Nanobody variants against a Gimesia family 2 glycosyl transferase

Target, glycosyl transferase family 2 from Gimesia (possibly a single domain): MKELCIIVVSWNRPHFLQQTLASIQLKREGLETETYVVDNGSDQDTQTVIRNTDWLTGYLLLDRNYGINAALERILPVDYVNRFSHILISDADMVYQRPFSLAINLLRHYSNFGAVSYQHSPEHIALGEFEDGPETWQRKQSERGCSLILETTRLEQMRPLPIDNLKDFDWWVCRDSPHSLQSRGEQIAVLPGGAHHLGWRNGDSTWQTSETPEFESYKR

Starting nanobody, numbered sequentially rather than by an antibody scheme: QVQLVETGGGLVQPGGSLRLSCTASGFTINDYHMNWVRQAPGKGLEWLSLIEKDSSETSYADSVKGRFTISRDNAKNTLYLQMNSLQPDDTAVYFCARSDFEFKGFIGRALDHWGQGTQVTVSS

The two are predicted to dock like this:
């Protein structure tokens, strides 16, 4: 059984994707991993980055933006629960600054956390801080889903993901699934400074889909 | 009704060759990405090769690159896998499968229709 299945969800912005993939290649060091990219219908420059990233285990190029839930449902390897202990779901604009082994070790060490995020968003209020190894972590009820690490068995309990995009992936995991972290009385552990979020402007994420007009307003 | 039927399997000696065929009905084979996948005895599914829809572009798993060649005959609505330099480790059931999307390196839910498979046995 390998330690970490890494899935990057991509949509346009080939330079951000390139930096994200480079940082993942470095920060997976010391783990047995497989890395996949699902592309949500990007331009040719972005698809060229994906095709030319020779160290990827695999990729899937979709014909349009279906949103993150539908993309994940299509890229998840068959039987991934039996092949990997943990999974990282990452946006394509995250430059990782810390090893992923920190998240895996934390999840193995503490039973009260159902997931780890390397993204810190101030609008998601910290409930407290704690030390684990060399790092200070925050406890939260929820966090943005641009960098989420959890056990494969936890993600599987929340599948199928809501592919009609009526529920956001991060809220599905944290709150809205019948098997969400909050439904189990579990929290999310957050590593401030775990990643540099390239697509973060004016206190907001620039991730979007082409399927709803509301998401078009976040393209800045 | 979408259907894929594989033929051409059989017993071959190490170093030998086989050509597999996959005949499609209910859809035009050139409109989809077409794939070969195999399952060795007691093992999981292994993706082998893809030929892109409406294109001559192909992709191969490292385990078969240089030995296997995927091709398509649109007039016969048939997909082929030419297998050369066969080894005992190539013994498996071979499937063809289709997808709407280009992919490489995994078996996932993007493969929406599968054939029944054809047995290839490589024995010394």
């Amino acid at each position: 059984m390998k330690e970490l299945c890494i899935i990057v969800v991509s949509w346009n912005r080939p330079h951000f994707l390139q930096q994200t993939l480079a940082s993942i290649q470095l920060k997976r060091e010391g783990l047995e991993t497989e890395t996949y990219v699902v592309d949500n219908g990007s331009d040719q420059d972005t698809q060229t980055v994906i095709r030319n990233t020779d160290w990827l285990t695999g990729y899937l190029l979709l014909d349009r933006n279906y949103g993150i839930n539908a993309a994940l449902e299509r890229i998840l390897p068959v039987d991934y629960v039996n092949r990997f202990s943990h999974i990282l779901i990452s946006d394509a604009d995250m430059v990782y600054q810390r090893p992923f082994s920190l998240a895996i070790n934390l999840l193995r060490h503490y039973s009260n956390f159902g997931a780890v995020s390397y993204q810190h968003s101030p609008e998601h209020i910290a409930l407290g801080e704690f030390e684990d190894g060399p790092e200070t972590w925050q406890r939260k009820q929820s966090e943005r889903g641009c960098s989420l690490i959890l056990e494969t068995t936890r993600l599987e309990q929340m599948r199928p993901l809501p592919i009609d995009n009526l529920k956001d992936f991060d809220w599905w995991v944290c709150r809205d699934s019948p098997h969400s972290l909050q439904s189990r009385g579990e929290q999310i552990a957050v590593l401030p400074g775990g990643a540099h979020h390239l697509g973060w402007r004016n206190g907001d994420s620039t991730w979007q889909t082409s399927e709803t007009p509301e998401f078009e307003s976040y393209k800045r | 009704q979408v259907q894929l039927v594989e033929t051409g399997g059989g017993l071959v000696q190490p170093g030998g060759s086989l050509r597999l065929s996959c005949t499609a009905s209910g859809f035009t084979i050139n409109d989809y990405h077409m794939n070969w996948v195999r399952q060795a005895p007691g093992k999981g599914l292994e993706w082998l090769s893809l030929i892109e829809k409406d294109s001559s572009e192909t992709s191969y798993a490292d385990s078969v690159k240089g030995r296997f060649t995927i091709s398509r005959d649109n007039a016969k609505n048939t997909l082929y896998l030419q297998m050369n330099s066969l080894q005992p480790d190539d013994t498996a059931v071979y499937f063809c499968a289709r997808s709407d999307f280009e992919f490489k390196g995994f078996i996932g839910r993007a493969l929406d229709h599968w054939g029944q498979g054809t047995q290839v046995t490589v024995s010394s």

The structures and binding effects described here are all computed predictions, not measurements.

Step 1. With the starting nanobody as the template, what does the swap Glu102→Tyr in its CDR3 loop do? Prediction: The variant scores above the start and becomes the template. Glu102 forms a salt bridge with target Arg51 and a hydrogen bond to target Tyr59. Tyrosine gives these up and lies against Arg51 instead, keeping the packing on target Tyr59 and Leu61 and the backbone hydrogen bond with Leu61. Meanwhile, binder Glu52 picks up a salt bridge with Arg51. The ring probably covers this patch better, while another residue takes over the charge pairing.

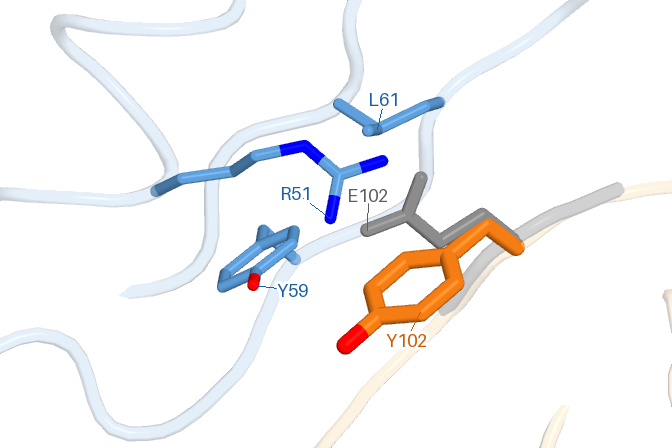
Glu102→Tyr, with the old side chain in gray, the new one in orange and target Arg51, Tyr59 and Leu61 in blue. Each close-up shows one of several predicted models, with close polar atoms joined by dashes; some don't hold up in repeat predictions, and the text doesn't count them.

Step 2. How does Phe101→Tyr, next door in CDR3, compare with the template? Prediction: The two score about the same, and the template keeps Phe101. Either ring rests against target Leu60, Leu62, Asp63, Tyr66 and Arg74. The added hydroxyl makes a hydrogen bond to Tyr66, which may only repay the cost of taking a polar group out of water.

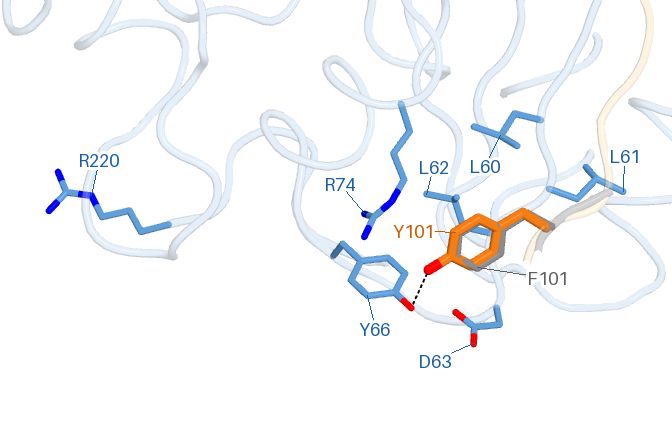
Phe101→Tyr among target Leu60, Leu61, Leu62, Asp63, Tyr66, Arg74 and Arg220.

Step 3. What follows from Ile107→Trp, farther along CDR3? Prediction: This is a far poorer predicted binder, so the swap is dropped. Ile107 sits against Val78 in a target loop, and their backbones share a hydrogen bond. The tryptophan variant cannot be placed reliably on the target, leaving its contacts unknown. A plausible reading is that the bulky indole keeps the backbones apart.

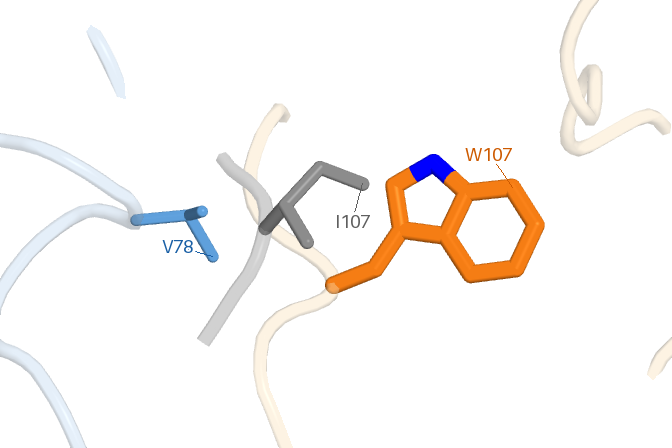
Ile107→Trp beside target Val78.

Step 4. How does the design fare with Lys104→Pro in the middle of CDR3? Prediction: It comes out far behind, and Lys104 stays. The lysine lies along Tyr59 on a target strand and hydrogen-bonds with it, backbone to backbone. No dependable complex emerges for the variant. Proline has no amide hydrogen and restricts backbone shape, either of which could spoil this pairing.

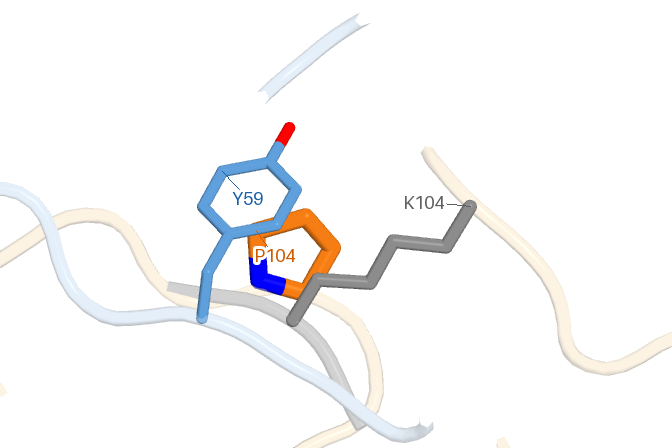
Lys104→Pro beside target Tyr59.

Step 5. What is the effect of Tyr102→Asp? Prediction: The variant is expected to bind far more weakly, and the template is unchanged. Tyr102 covers target Arg51, Tyr59 and Leu61, whereas the aspartate variant has no trustworthy bound structure. An acid might seem a natural partner for Arg51, but even glutamate scores below tyrosine here. Aspartate is shorter still and probably offers too little surface to the target strand.

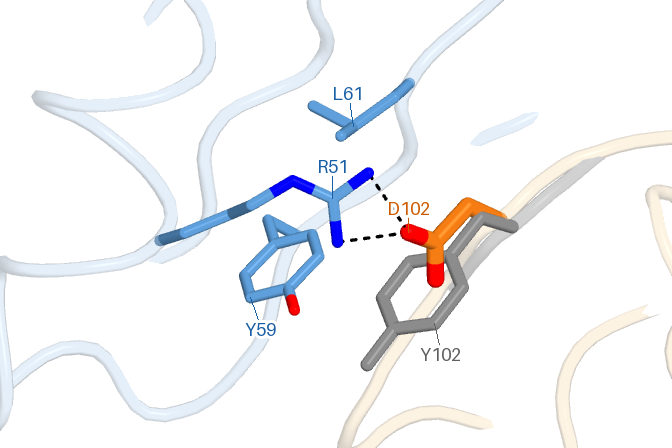
Tyr102→Asp with target Arg51, Tyr59 and Leu61.

Step 6. Where does Gly105→Ala, also in CDR3, rank? Prediction: It scores below the template and is not kept. Both residues only graze target Tyr36, Thr57 and Gly58, but with alanine, binder Arg109 loses its hydrogen bond to the backbone of target Leu76. Glycine allows backbone angles that other residues disfavor, so even a methyl group may shift the loop.

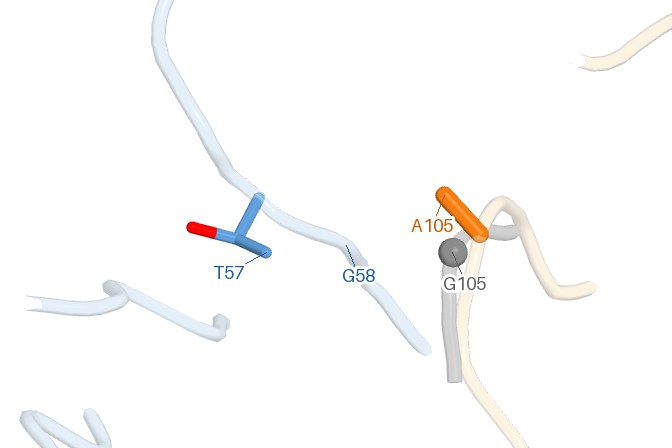
Gly105→Ala near target Thr57 and Gly58.

Step 7. What happens with Phe101→Leu? Prediction: Leucine makes a poorer predicted binder, so Phe101 remains. It still meets target Leu60, Leu62 and Asp63, but loses the ring's contacts with target Tyr66 and Arg74. Since tyrosine retains those contacts and matches phenylalanine, the site seems to reward the reach and flat face of an aromatic ring over hydrophobicity alone.

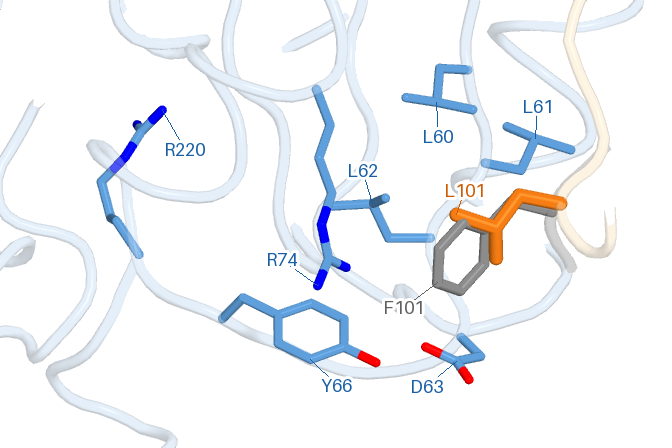
Phe101→Leu among target Leu60, Leu61, Leu62, Asp63, Tyr66, Arg74 and Arg220.

Step 8. How does Tyr102→Trp compare? Prediction: Tryptophan comes out behind, and the template keeps Tyr102. Both rings lie against target Arg51, Tyr59 and Leu61, and the backbone hydrogen bond with Leu61 survives, so the contacts do not explain the difference. The larger ring may simply fit less comfortably.

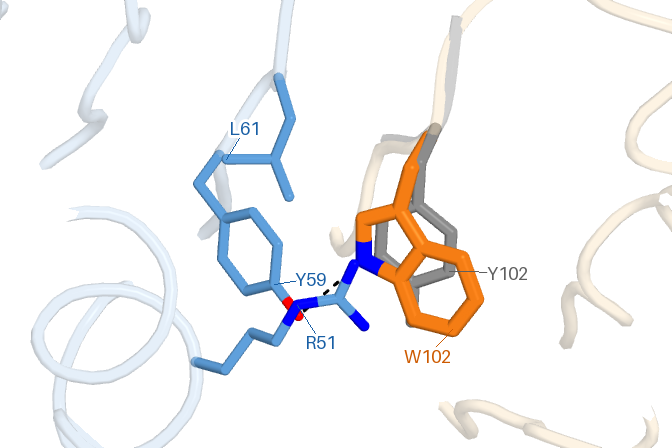
Tyr102→Trp with target Arg51, Tyr59 and Leu61.

Step 9. What does Phe103→Gly in CDR3 do? Prediction: The variant scores far above the template and replaces it. Phe103 rests on target Leu60, while glycine only brushes target Tyr59 and Leu60. Elsewhere, binder Arg109 and Ala110 gain backbone hydrogen bonds with the backbone of Arg74 in a target helix, and binder Glu52 loses its salt bridge with target Arg51. Removing the ring probably gives the loop room or flexibility to settle differently. A side chain can touch the target and still hold the modelled fit back.

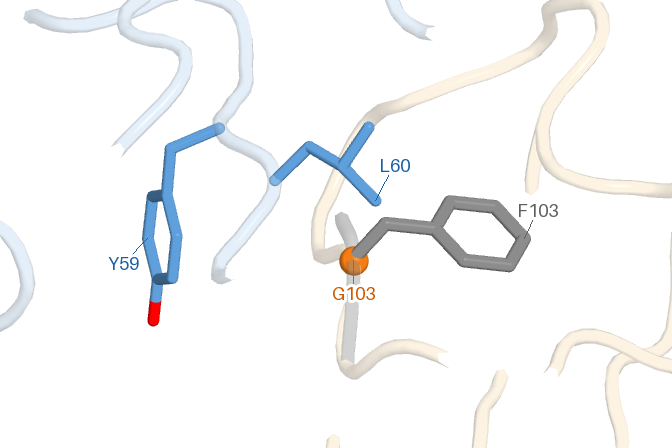
Phe103→Gly near target Tyr59 and Leu60.

Step 10. With Tyr102 and Gly103 in place, what follows from Ile107→Val? Prediction: The design is predicted to bind more tightly, and valine joins the template. In the Gly103 background, Ile107 makes only glancing contact with target Pro77. Val107 restores the backbone hydrogen bond with target Val78, although binder Phe101 comes off target Leu60. Together with the tryptophan result, this suggests that a compact side chain helps the backbones meet.

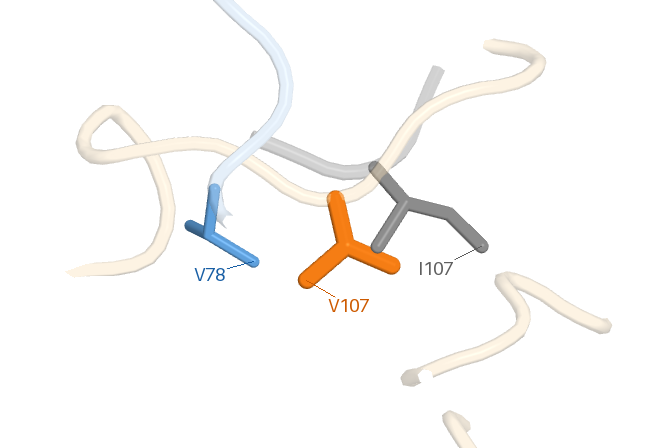
Ile107→Val beside target Val78.

Step 11. How does Phe106→Leu, at the neighboring CDR3 position, fare? Prediction: It scores far below the template and is set aside. Phe106 nestles against target Tyr36, Leu60 and Ile75, spanning strand and helix residues, whereas leucine hardly reaches Tyr36. Binder Val107 also loses its backbone bond with target Val78. New contacts appear, with binder Phe101 on target Leu60, binder Tyr102 on target Arg51, and binder Lys104 hydrogen-bonded to the backbone of target Leu56. They apparently cannot replace a ring that anchors the loop in this largely hydrophobic patch.

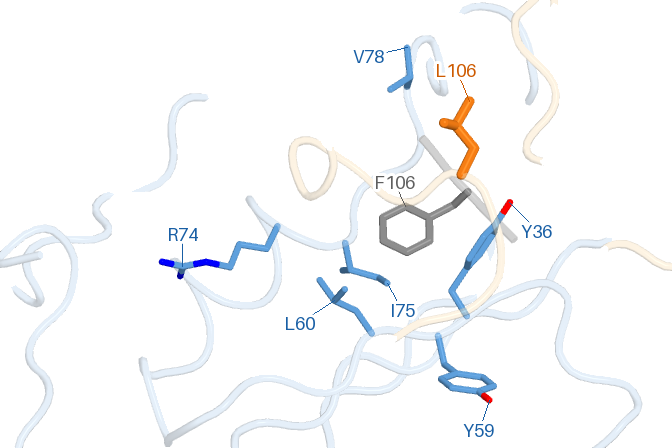
Phe106→Leu among target Tyr36, Tyr59, Leu60, Arg74, Ile75 and Val78.

Step 12. What is the effect of Arg109→Lys, late in CDR3? Prediction: The variant is about level with the template, which keeps Arg109. Lysine adds a salt bridge with target Glu73, binder Glu52 pairs with target Arg51 again, and binder Val107 gains packing against target Val78. These gains bring no clear benefit, for reasons the contacts leave open. Both arginine and lysine place a positive charge near target Arg159, so any repulsion there probably persists.

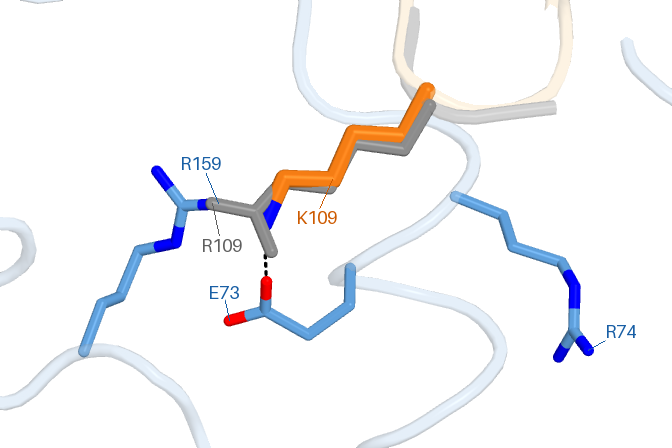
Arg109→Lys with target Glu73, Arg74 and Arg159.

Step 13. Where does Gly105→Ile rank? Prediction: It falls far behind, and Gly105 stays. Glycine lightly touches target Tyr36, Thr57 and Gly58, while the isoleucine variant's placement is too uncertain to read contacts from. With alanine also unfavorable, the likely cause is a lack of room or a backbone shape that suits a branched residue especially badly.

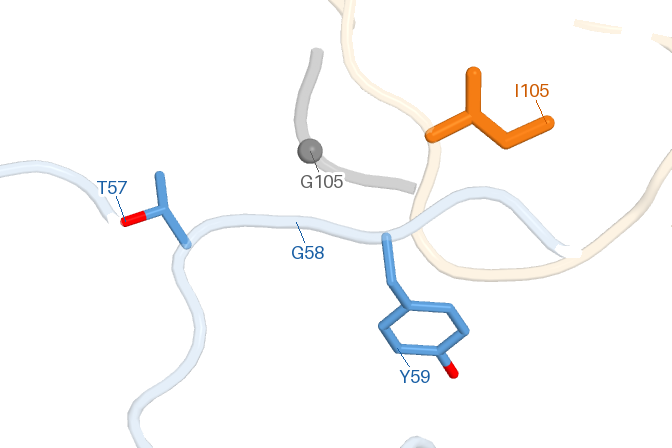
Gly105→Ile laid onto the template's pose, near target Thr57, Gly58 and Tyr59.

Step 14. What does Phe101→Tyr do now that the template carries Gly103 and Val107? Prediction: Modelled binding is essentially unchanged, and Phe101 is retained. Both rings contact target Leu62, Asp63, Tyr66 and Arg74, and tyrosine again adds a hydrogen bond to Tyr66. In both backgrounds, the ring appears to matter more than the hydroxyl.

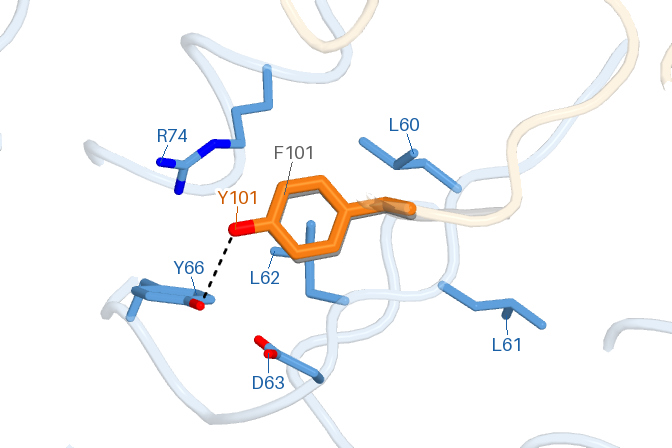
Phe101→Tyr among target Leu60, Leu61, Leu62, Asp63, Tyr66 and Arg74.

The best design of the series carries Glu102→Tyr/Phe103→Gly/Ile107→Val. It is a far better predicted binder than the start, and its interface is modelled with confidence.

Final sequence: QVQLVETGGGLVQPGGSLRLSCTASGFTINDYHMNWVRQAPGKGLEWLSLIEKDSSETSYADSVKGRFTISRDNAKNTLYLQMNSLQPDDTAVYFCARSDFYGKGFVGRALDHWGQGTQVTVSS

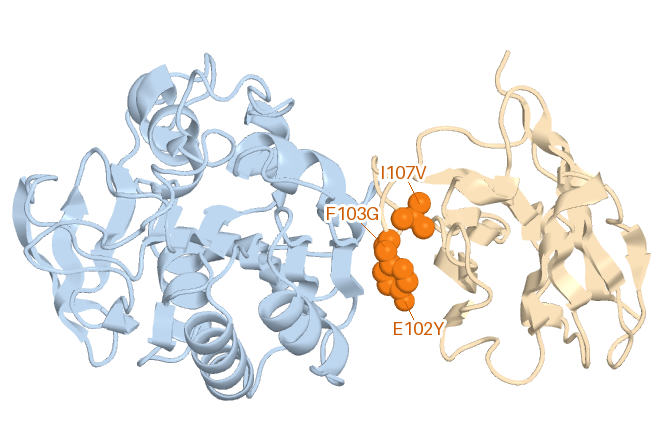
The whole final complex, with the target in pale blue, the binder in pale orange and the side chains that differ from the start as orange spheres.

For this target, the predictions favor a CDR3 that combines backbone pairing with aromatic packing. Binder Tyr102, Lys104 and Val107 hydrogen-bond to the backbones of target Leu61, Tyr59 and Val78, respectively. Binder position 101 takes phenylalanine or tyrosine against target Leu62, Asp63, Tyr66 and Arg74. Position 102 does best with tyrosine over target Tyr59 and Leu61, and position 106 with phenylalanine against target Tyr36, Leu60 and Ile75. Binder Ala110 also rests on target Leu60.

Around those rings, the predictions favor small binder residues: glycine at 103 and 105, and valine at 107. Arginine and lysine serve about equally at 109. The predictions disfavor leucine at 101 or 106, an acid or tryptophan at 102, phenylalanine at 103, proline at 104, and added bulk at 105 or 107.